Side-chain swaps in a minibinder for the sporulation protein YabP

The surface under the binder is made largely of β-strands, with exposed backbone and acidic side chains bordering a hydrophobic patch. It belongs to the sporulation protein YabP from an Oscillospiraceae bacterium, and the binder is a helical protein of 64 residues. All structures and binding effects described here were computed, and none was measured.

Target sequence: MAEKGIEQERKHALSMREREYINIMGVTEVESFDDRMVQLQTDCGELTLEGEGLHIATLDIGRGLVEVTGHINGFYYQDSTQQKKGLRARFFG

Starting binder: SAREELKEAIVQIMIRNGVEEVDDLLLIHYEASEEARKRGVPPSEVWRVLKAALRELRRRRAQQ

Predicted structure:
């Protein structure tokens, strides 16, 4: 009955197995995907997975969980360093 | 347009299958992909149209 990690960390995390499976937590939205690329919004920025034969096997947005299968070639994050902060780009007077 | 026609077709798929949440979109992703193929909508766009269809369905229901 009781699983380890009674409270799974809901913060962003990912774990990969064999480069064939990746479990991603802290996902706030699936932006897009196809068999070569999966783009996710996370608590830590936009995450892009690149690979071949990628497929979303599990989606549970309420828990922030996405599971992806396929052959994973890489992943990287994009921060909003060039972010659209129109009003915040204003000069302080 | 093919994208707008796909969106409407997906809304009807969602209604028939009782799909109302983003998590449930995967349940109909295969059928949505088949509709996209019929209409020439690229596979890479299917998820975006699924999300747009869910927003449209919610908008229609909020008007009731």
């Amino acid at each position: 009955m009781a699983e380890k990690g009674i409270e799974q960390e809901r913060k962003h995390a990912l774990s990969m197995r064999e480069r064939e499976y990746i479990n991603i937590m802290g996902v706030t939205e699936v932006e897009s995907f196809d068999d070569r690329m999966v783009q996710l919004q996370t608590d830590c920025g936009e995450l892009t997975l690149e690979g071949e034969g990628l497929h979303i096997a599990t989606l549970d947005i309420g828990r922030g969980l996405v599971e992806v299968t396929g052959h994973i070639n890489g992943f990287y994050y994009q921060d909003s360093t060039q972010q659209k902060k129109g009003l915040r780009a204003r000069f302080f007077g | 347009s093919a994208r707008e026609e796909l969106k409407e077709a997906i809304v009807q798929i969602m209604i028939r299958n009782g799909v109302e949440e983003v998590d449930d979109l995967l349940l109909i992703h295969y059928e949505a992909s088949e509709e996209a193929r019929k209409r020439g909508v690229p596979p890479s766009e299917v998820w975006r149209v699924l999300k747009a269809a869910l927003r449209e369905l919610r908008r229609r229901r909020a008007q009731q």

In the starting model, the binder's second helix lay against target F33 and the stretch from I56 to I61, while its third helix followed target E29 to D34. Each candidate was made from the current lead, initially the starting binder, and compared with it. Swaps always refer to binder residues.

1. Once D23Y/L26F/W47T was introduced, the predicted interaction weakened greatly. On the third helix, W47 had covered target V30, S32, F33 and L59 and hydrogen-bonded to the V30 backbone. Threonine offered far less surface, while aromatic rings at 23 and 26 added bulk to the second helix. The candidate could not be placed reliably, and no single swap could be blamed.

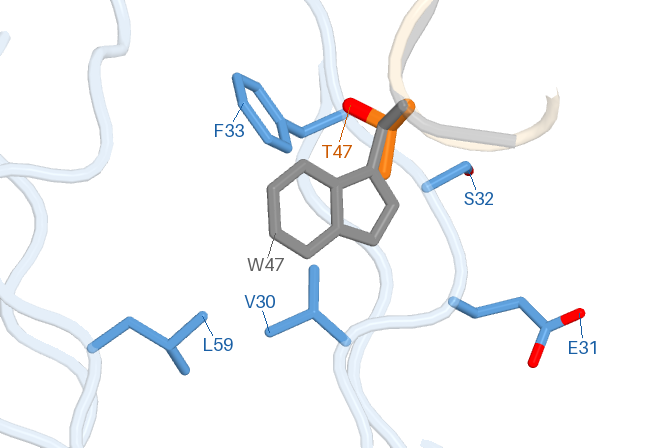
W47T on the earlier design's pose near target V30, S32, F33 and L59, with the old side chain gray, the new one orange and target residues blue. In every panel, a dashed line is a polar contact in that particular model; a bond that most other predictions lack is treated as absent in the text.

2. As a result of P43V/W47A/K51T, much predicted affinity was lost. P43 had only grazed target F33, but K51, farther along the third helix, had formed a salt bridge with target E29 and hydrogen bonds to the V30 and E31 backbone. Removing both its charge and the W47 ring plausibly explained why no dependable complex emerged.

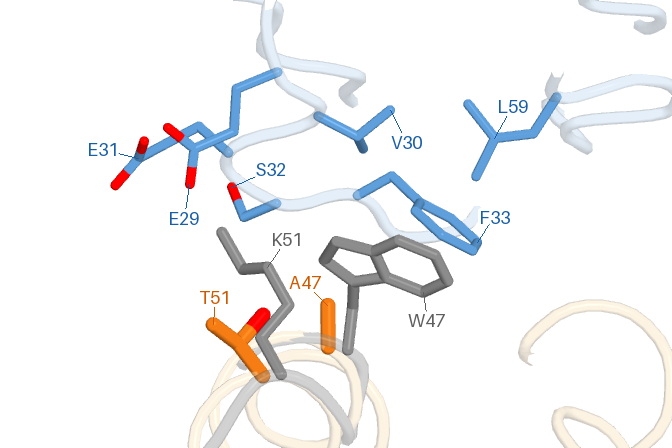
W47A and K51T on the earlier design's pose, near target E29 to F33 and L59.

3. The modelled grip of the S44F/W47Q/R48S variant loosened sharply. On the third helix, S44 had rested against target D34, and R48 had hydrogen-bonded to target S32. The swaps added bulk at 44, made 47 polar and shortened 48, but the binding position was too uncertain to show which mattered.

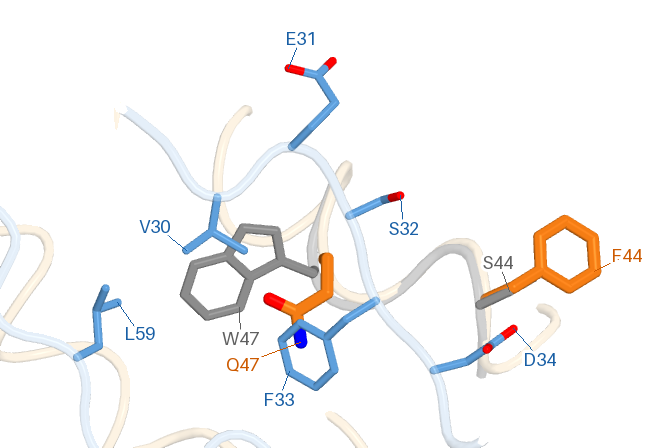
W47Q and S44F on the earlier design's pose, near target V30 to D34 and L59.

4. With D23N in place, the predicted interaction persisted about unaltered. D23 had hydrogen-bonded to the backbone of target I61 while sitting close to the like charge of target D60. Asparagine kept that bond and removed the charge, but side-chain contact with I61 faded, as did the contact between binder S44 and target D34. These effects may have cancelled, and the swap was not kept.

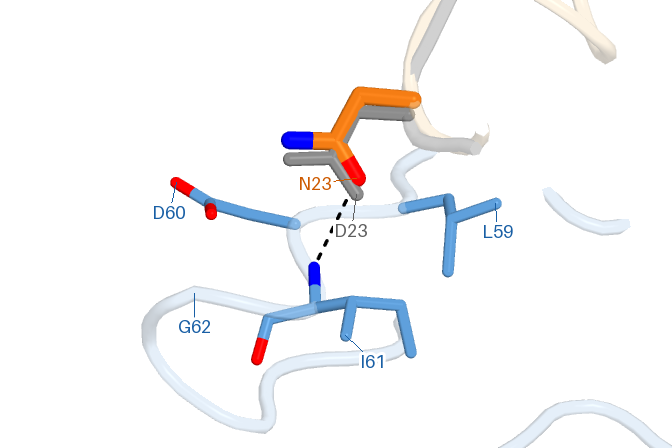
D23N beside target L59, D60 and I61.

5. D23K cost the binder predicted affinity. A positive charge beside target D60 might seem attractive, but this candidate had no trustworthy placement. Lysine was perhaps too long and flexible to reproduce the hydrogen bond that aspartate and asparagine made to the target I61 backbone.

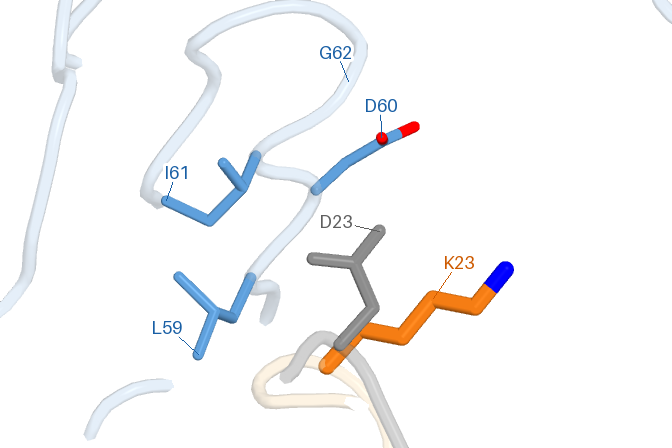
D23K beside target L59, D60 and I61.

6. The predicted grip of the M14A/D23N/S44G variant tightened greatly, and it became the current lead. N23 now hydrogen-bonded to target D60 as well as the I61 backbone, as suits a neutral amide beside an acid. G44 only brushed target S32, F33 and D34, and position 14, in the first helix, had no steady target contact before or after. Since D23N alone had changed little, the gain probably needed at least one of the other swaps.

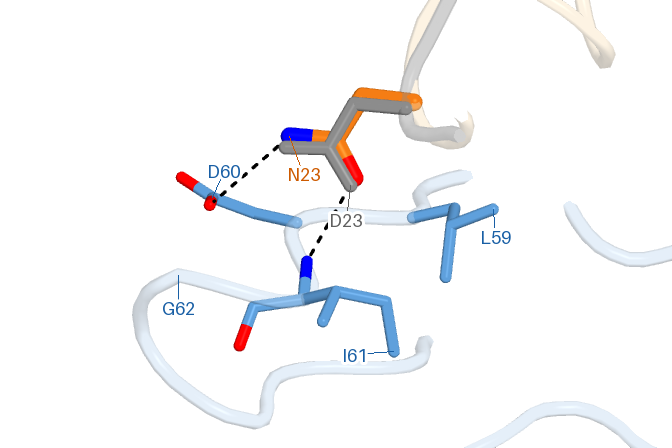
D23N with target L59 to G62.

7. Once P43D was introduced, the modelled interaction weakened severely, leaving no credible arrangement of the complex. P43 had lightly touched target F33 and D34. Aspartate may have been repelled by target D34 and D35, or the start of the third helix may have depended on proline's rigidity.

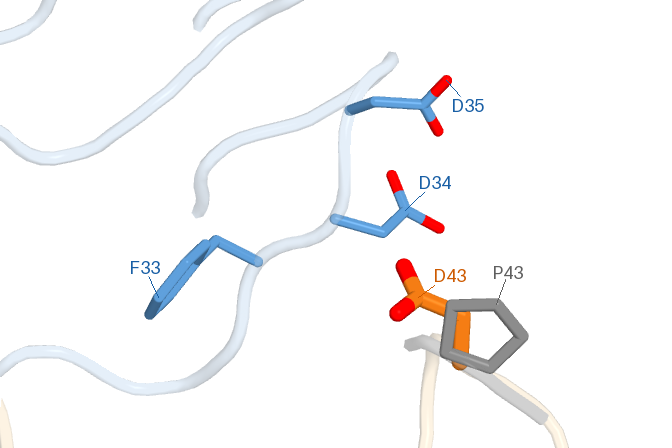
P43D on the earlier design's pose, near target F33, D34 and D35.

8. N23Q/L26V/K51Q brought a large loss of predicted affinity and left the binder's position unresolved. L26 had nestled against target I56, T58 and L59, and valine shortened its reach. Glutamine lengthened the amide at 23 and removed the charge that paired 51 with target E29. Any of these could have contributed.

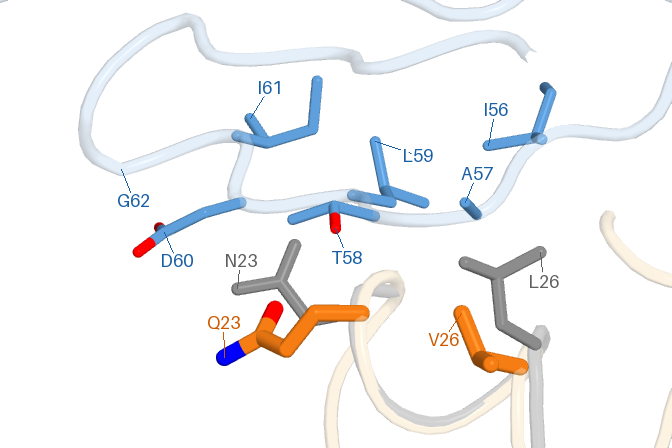
L26V and N23Q on the earlier design's pose, near target I56 to G62.

9. The computed grip of the V11I/V41I/K51L variant loosened greatly, with no reliable complex. Neither V11, in the first helix, nor V41, in a loop, had steadily touched the target. The likeliest cause was therefore K51L, since leucine can form neither the salt bridge to target E29 nor lysine's hydrogen bonds, though effects on the binder's fold remained possible.

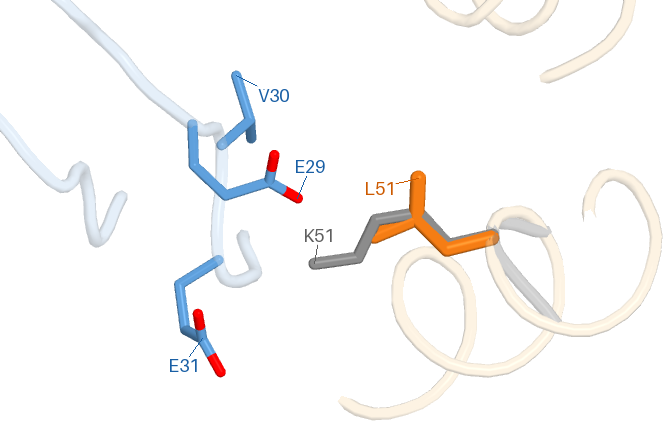
K51L on the earlier design's pose, near target E29, V30 and E31.

10. With L26M alone, the predicted interaction weakened greatly. Methionine still met target I56 and L59, and it exchanged T58 for F33. These contacts did not explain the drop, although a flexible, unbranched chain may have fitted the patch less snugly than leucine.

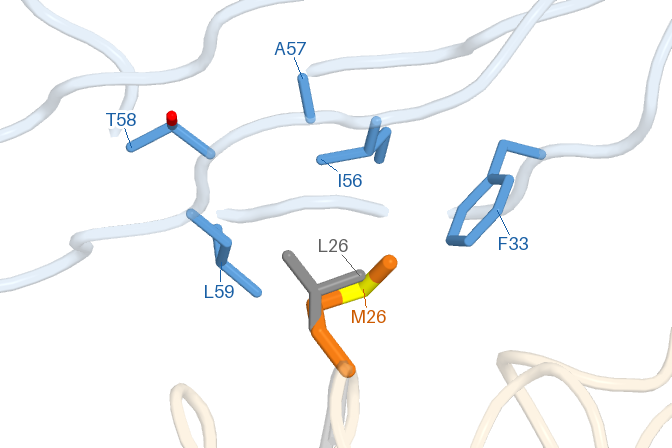
L26M among target F33, I56, T58 and L59.

11. As a result of N23T/L26A/W47L, expected affinity fell steeply, and no convincing placement was found. Both side chains covering the target's hydrophobic patch shrank, 26 over I56 and L59, and 47 over V30 and F33. Threonine also removed the amide that had bonded to target D60, so the causes could not be separated.

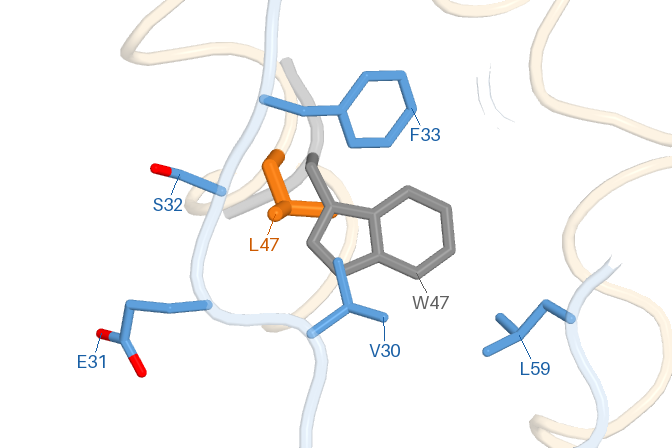
W47L on the earlier design's pose, near target V30, S32, F33 and L59.

12. The predicted grip of the L50Q variant tightened, and it became the current lead. Neither leucine nor glutamine at this third-helix position touched the target steadily, and binder L26 even lost its contact with target L59. In the new lead, binder R48 formed a salt bridge with target E31. The benefit was presumably indirect, perhaps a change in how the helices settled.

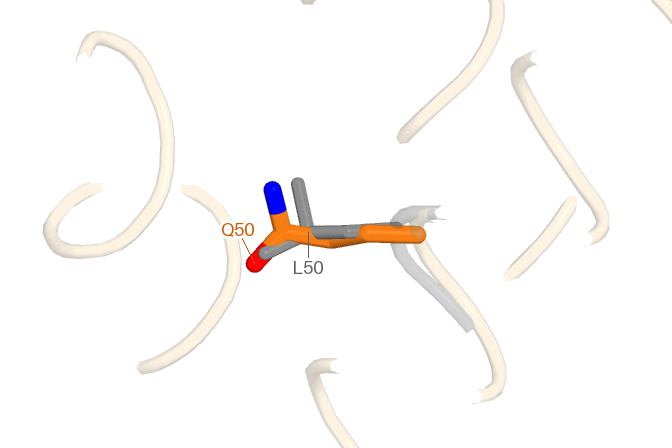
L50Q, with no target residue close enough to be drawn.

13. Once L26M/G44L/R48I was introduced, the modelled interaction weakened greatly. M26 lay against target F33, I56 and L59, and L44 against S32 and F33. I48 still touched target S32 but could not keep arginine's salt bridge to E31. That loss may have mattered, although L26M alone had already been costly in an earlier lead.

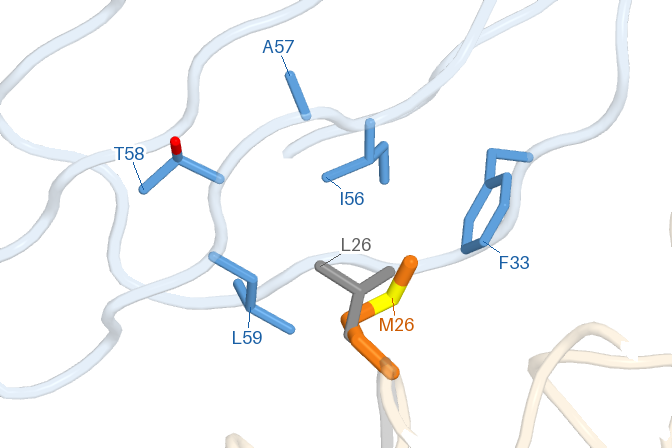
L26M beside target F33 and I56 to L59.

14. With L26F/R48M/K51Y, much predicted affinity was lost, along with any dependable binding position. The swaps removed the positive charges paired with target E29 and E31 and put a bulky ring by target I56. Leaving the acidic strand without those partners was a plausible cause.

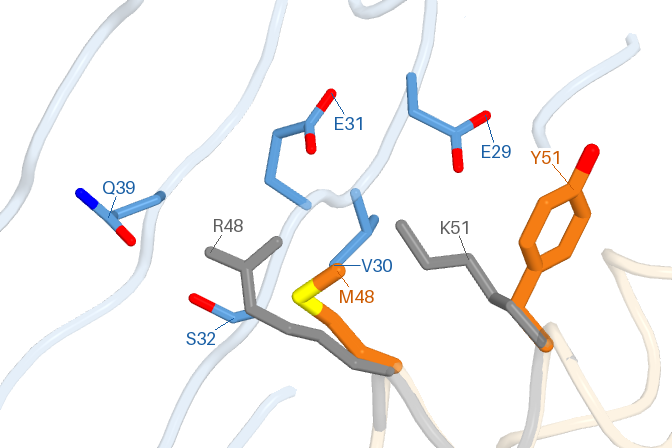
K51Y and R48M on the earlier design's pose, near target E29 to S32.

15. The modelled grip of the P43K/W47F/R48Y variant loosened sharply. Phenylalanine kept a ring at 47 but could not hydrogen-bond to the target V30 backbone, tyrosine removed the charge facing target E31, and lysine replaced the proline near target F33. With the complex left uncertain, none could be judged separately.

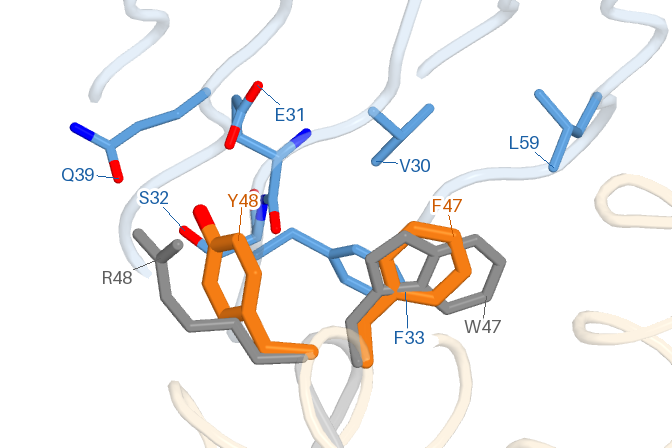
W47F and R48Y on the earlier design's pose, near target V30 to F33 and L59.

16. Once V22F/R48A/K51R was introduced, the predicted interaction weakened greatly, and the binder found no reliable seat. V22, on the second helix, had leaned against target I61, where phenylalanine may have been too large. Alanine gave up the salt bridge to target E31, while arginine kept the charge at 51 but altered its hydrogen-bonding geometry.

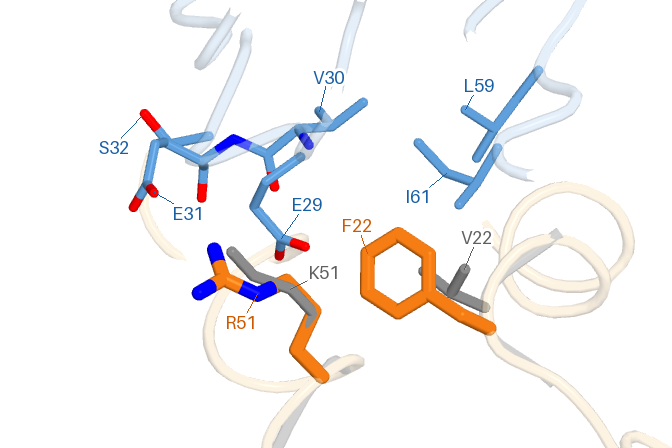
K51R and V22F on the earlier design's pose, near target E29, V30, E31 and I61.

17. As a result of N23Q/L26F/R48N, computed affinity dropped steeply, again without a trustworthy complex. A longer amide may have overshot target D60 and I61, a ring may have crowded target I56, and asparagine lacked the charge to pair with target E31. Their separate effects were unknown.

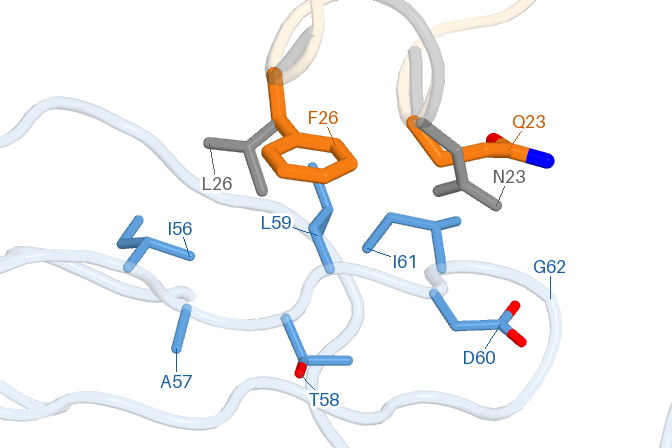
L26F and N23Q on the earlier design's pose, near target I56 to G62.

18. The predicted grip of the L26I/G44I/W47F variant tightened, making it the current lead. I26 met target F33, I56 and L59, and I44 pressed against S32, F33 and D34, which glycine had only skimmed. F47 covered target V30 and F33 without tryptophan's hydrogen bond, so that bond was dispensable here. The swaps together may have enclosed F33 better, but none could be credited alone. M26 had touched the same residues as I26, which suggested that shape mattered too.

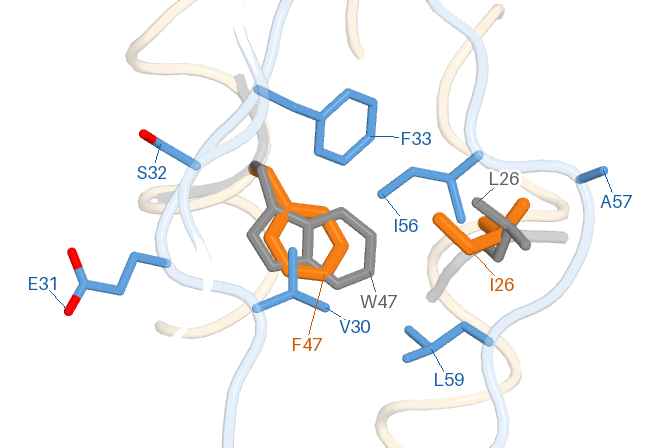
W47F and L26I around target V30, F33, I56 and L59.

19. With I44V, the predicted interaction weakened greatly. Valine, just one carbon smaller, kept contact with target D34 but lost S32 and F33. Isoleucine's extra reach therefore seemed important in this setting, although glycine had served alongside L26 and W47.

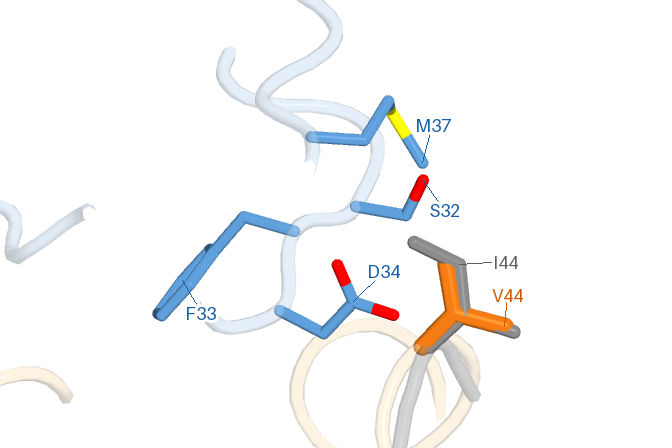
I44V beside target S32, F33 and D34.

Candidate 18 was the best design overall, with a confidently modelled interface and far stronger predicted binding than the start. It carried M14A/D23N/L26I/S44I/W47F/L50Q.

Final binder: SAREELKEAIVQIAIRNGVEEVNDLILIHYEASEEARKRGVPPIEVFRVQKAALRELRRRRAQQ

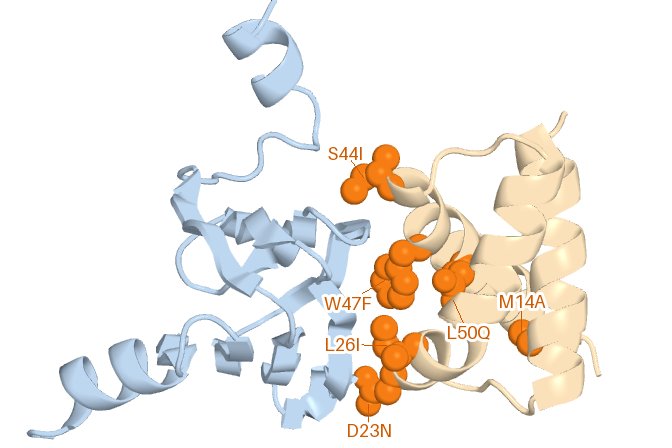
The final complex, with the target pale blue, the binder pale orange and the side chains that differ from the start as orange spheres.

For this target, the predictions favor a closely fitted hydrophobic center with polar anchors on either side. Binder I26, H29, I44 and F47 surround target F33, with I26 also reaching I56 and L59, and F47 covering V30. An aromatic ring at 47 and leucine or isoleucine at 26 appeared in every lead. At one edge, binder V22 meets target I61, and a short, neutral amide at 23 bonds to D60 and the I61 backbone. At the other, binder K51 pairs with target E29 and the strand's backbone, while R48 lies against S32. Away from the contact surface, glutamine was favored over leucine at 50.

The predictions argue against lysine at 23, methionine at 26, aspartate at 43 and, in the final setting, valine at 44. They also discourage replacing R48 or K51 or removing the ring at 47, though those changes were only tested alongside other swaps.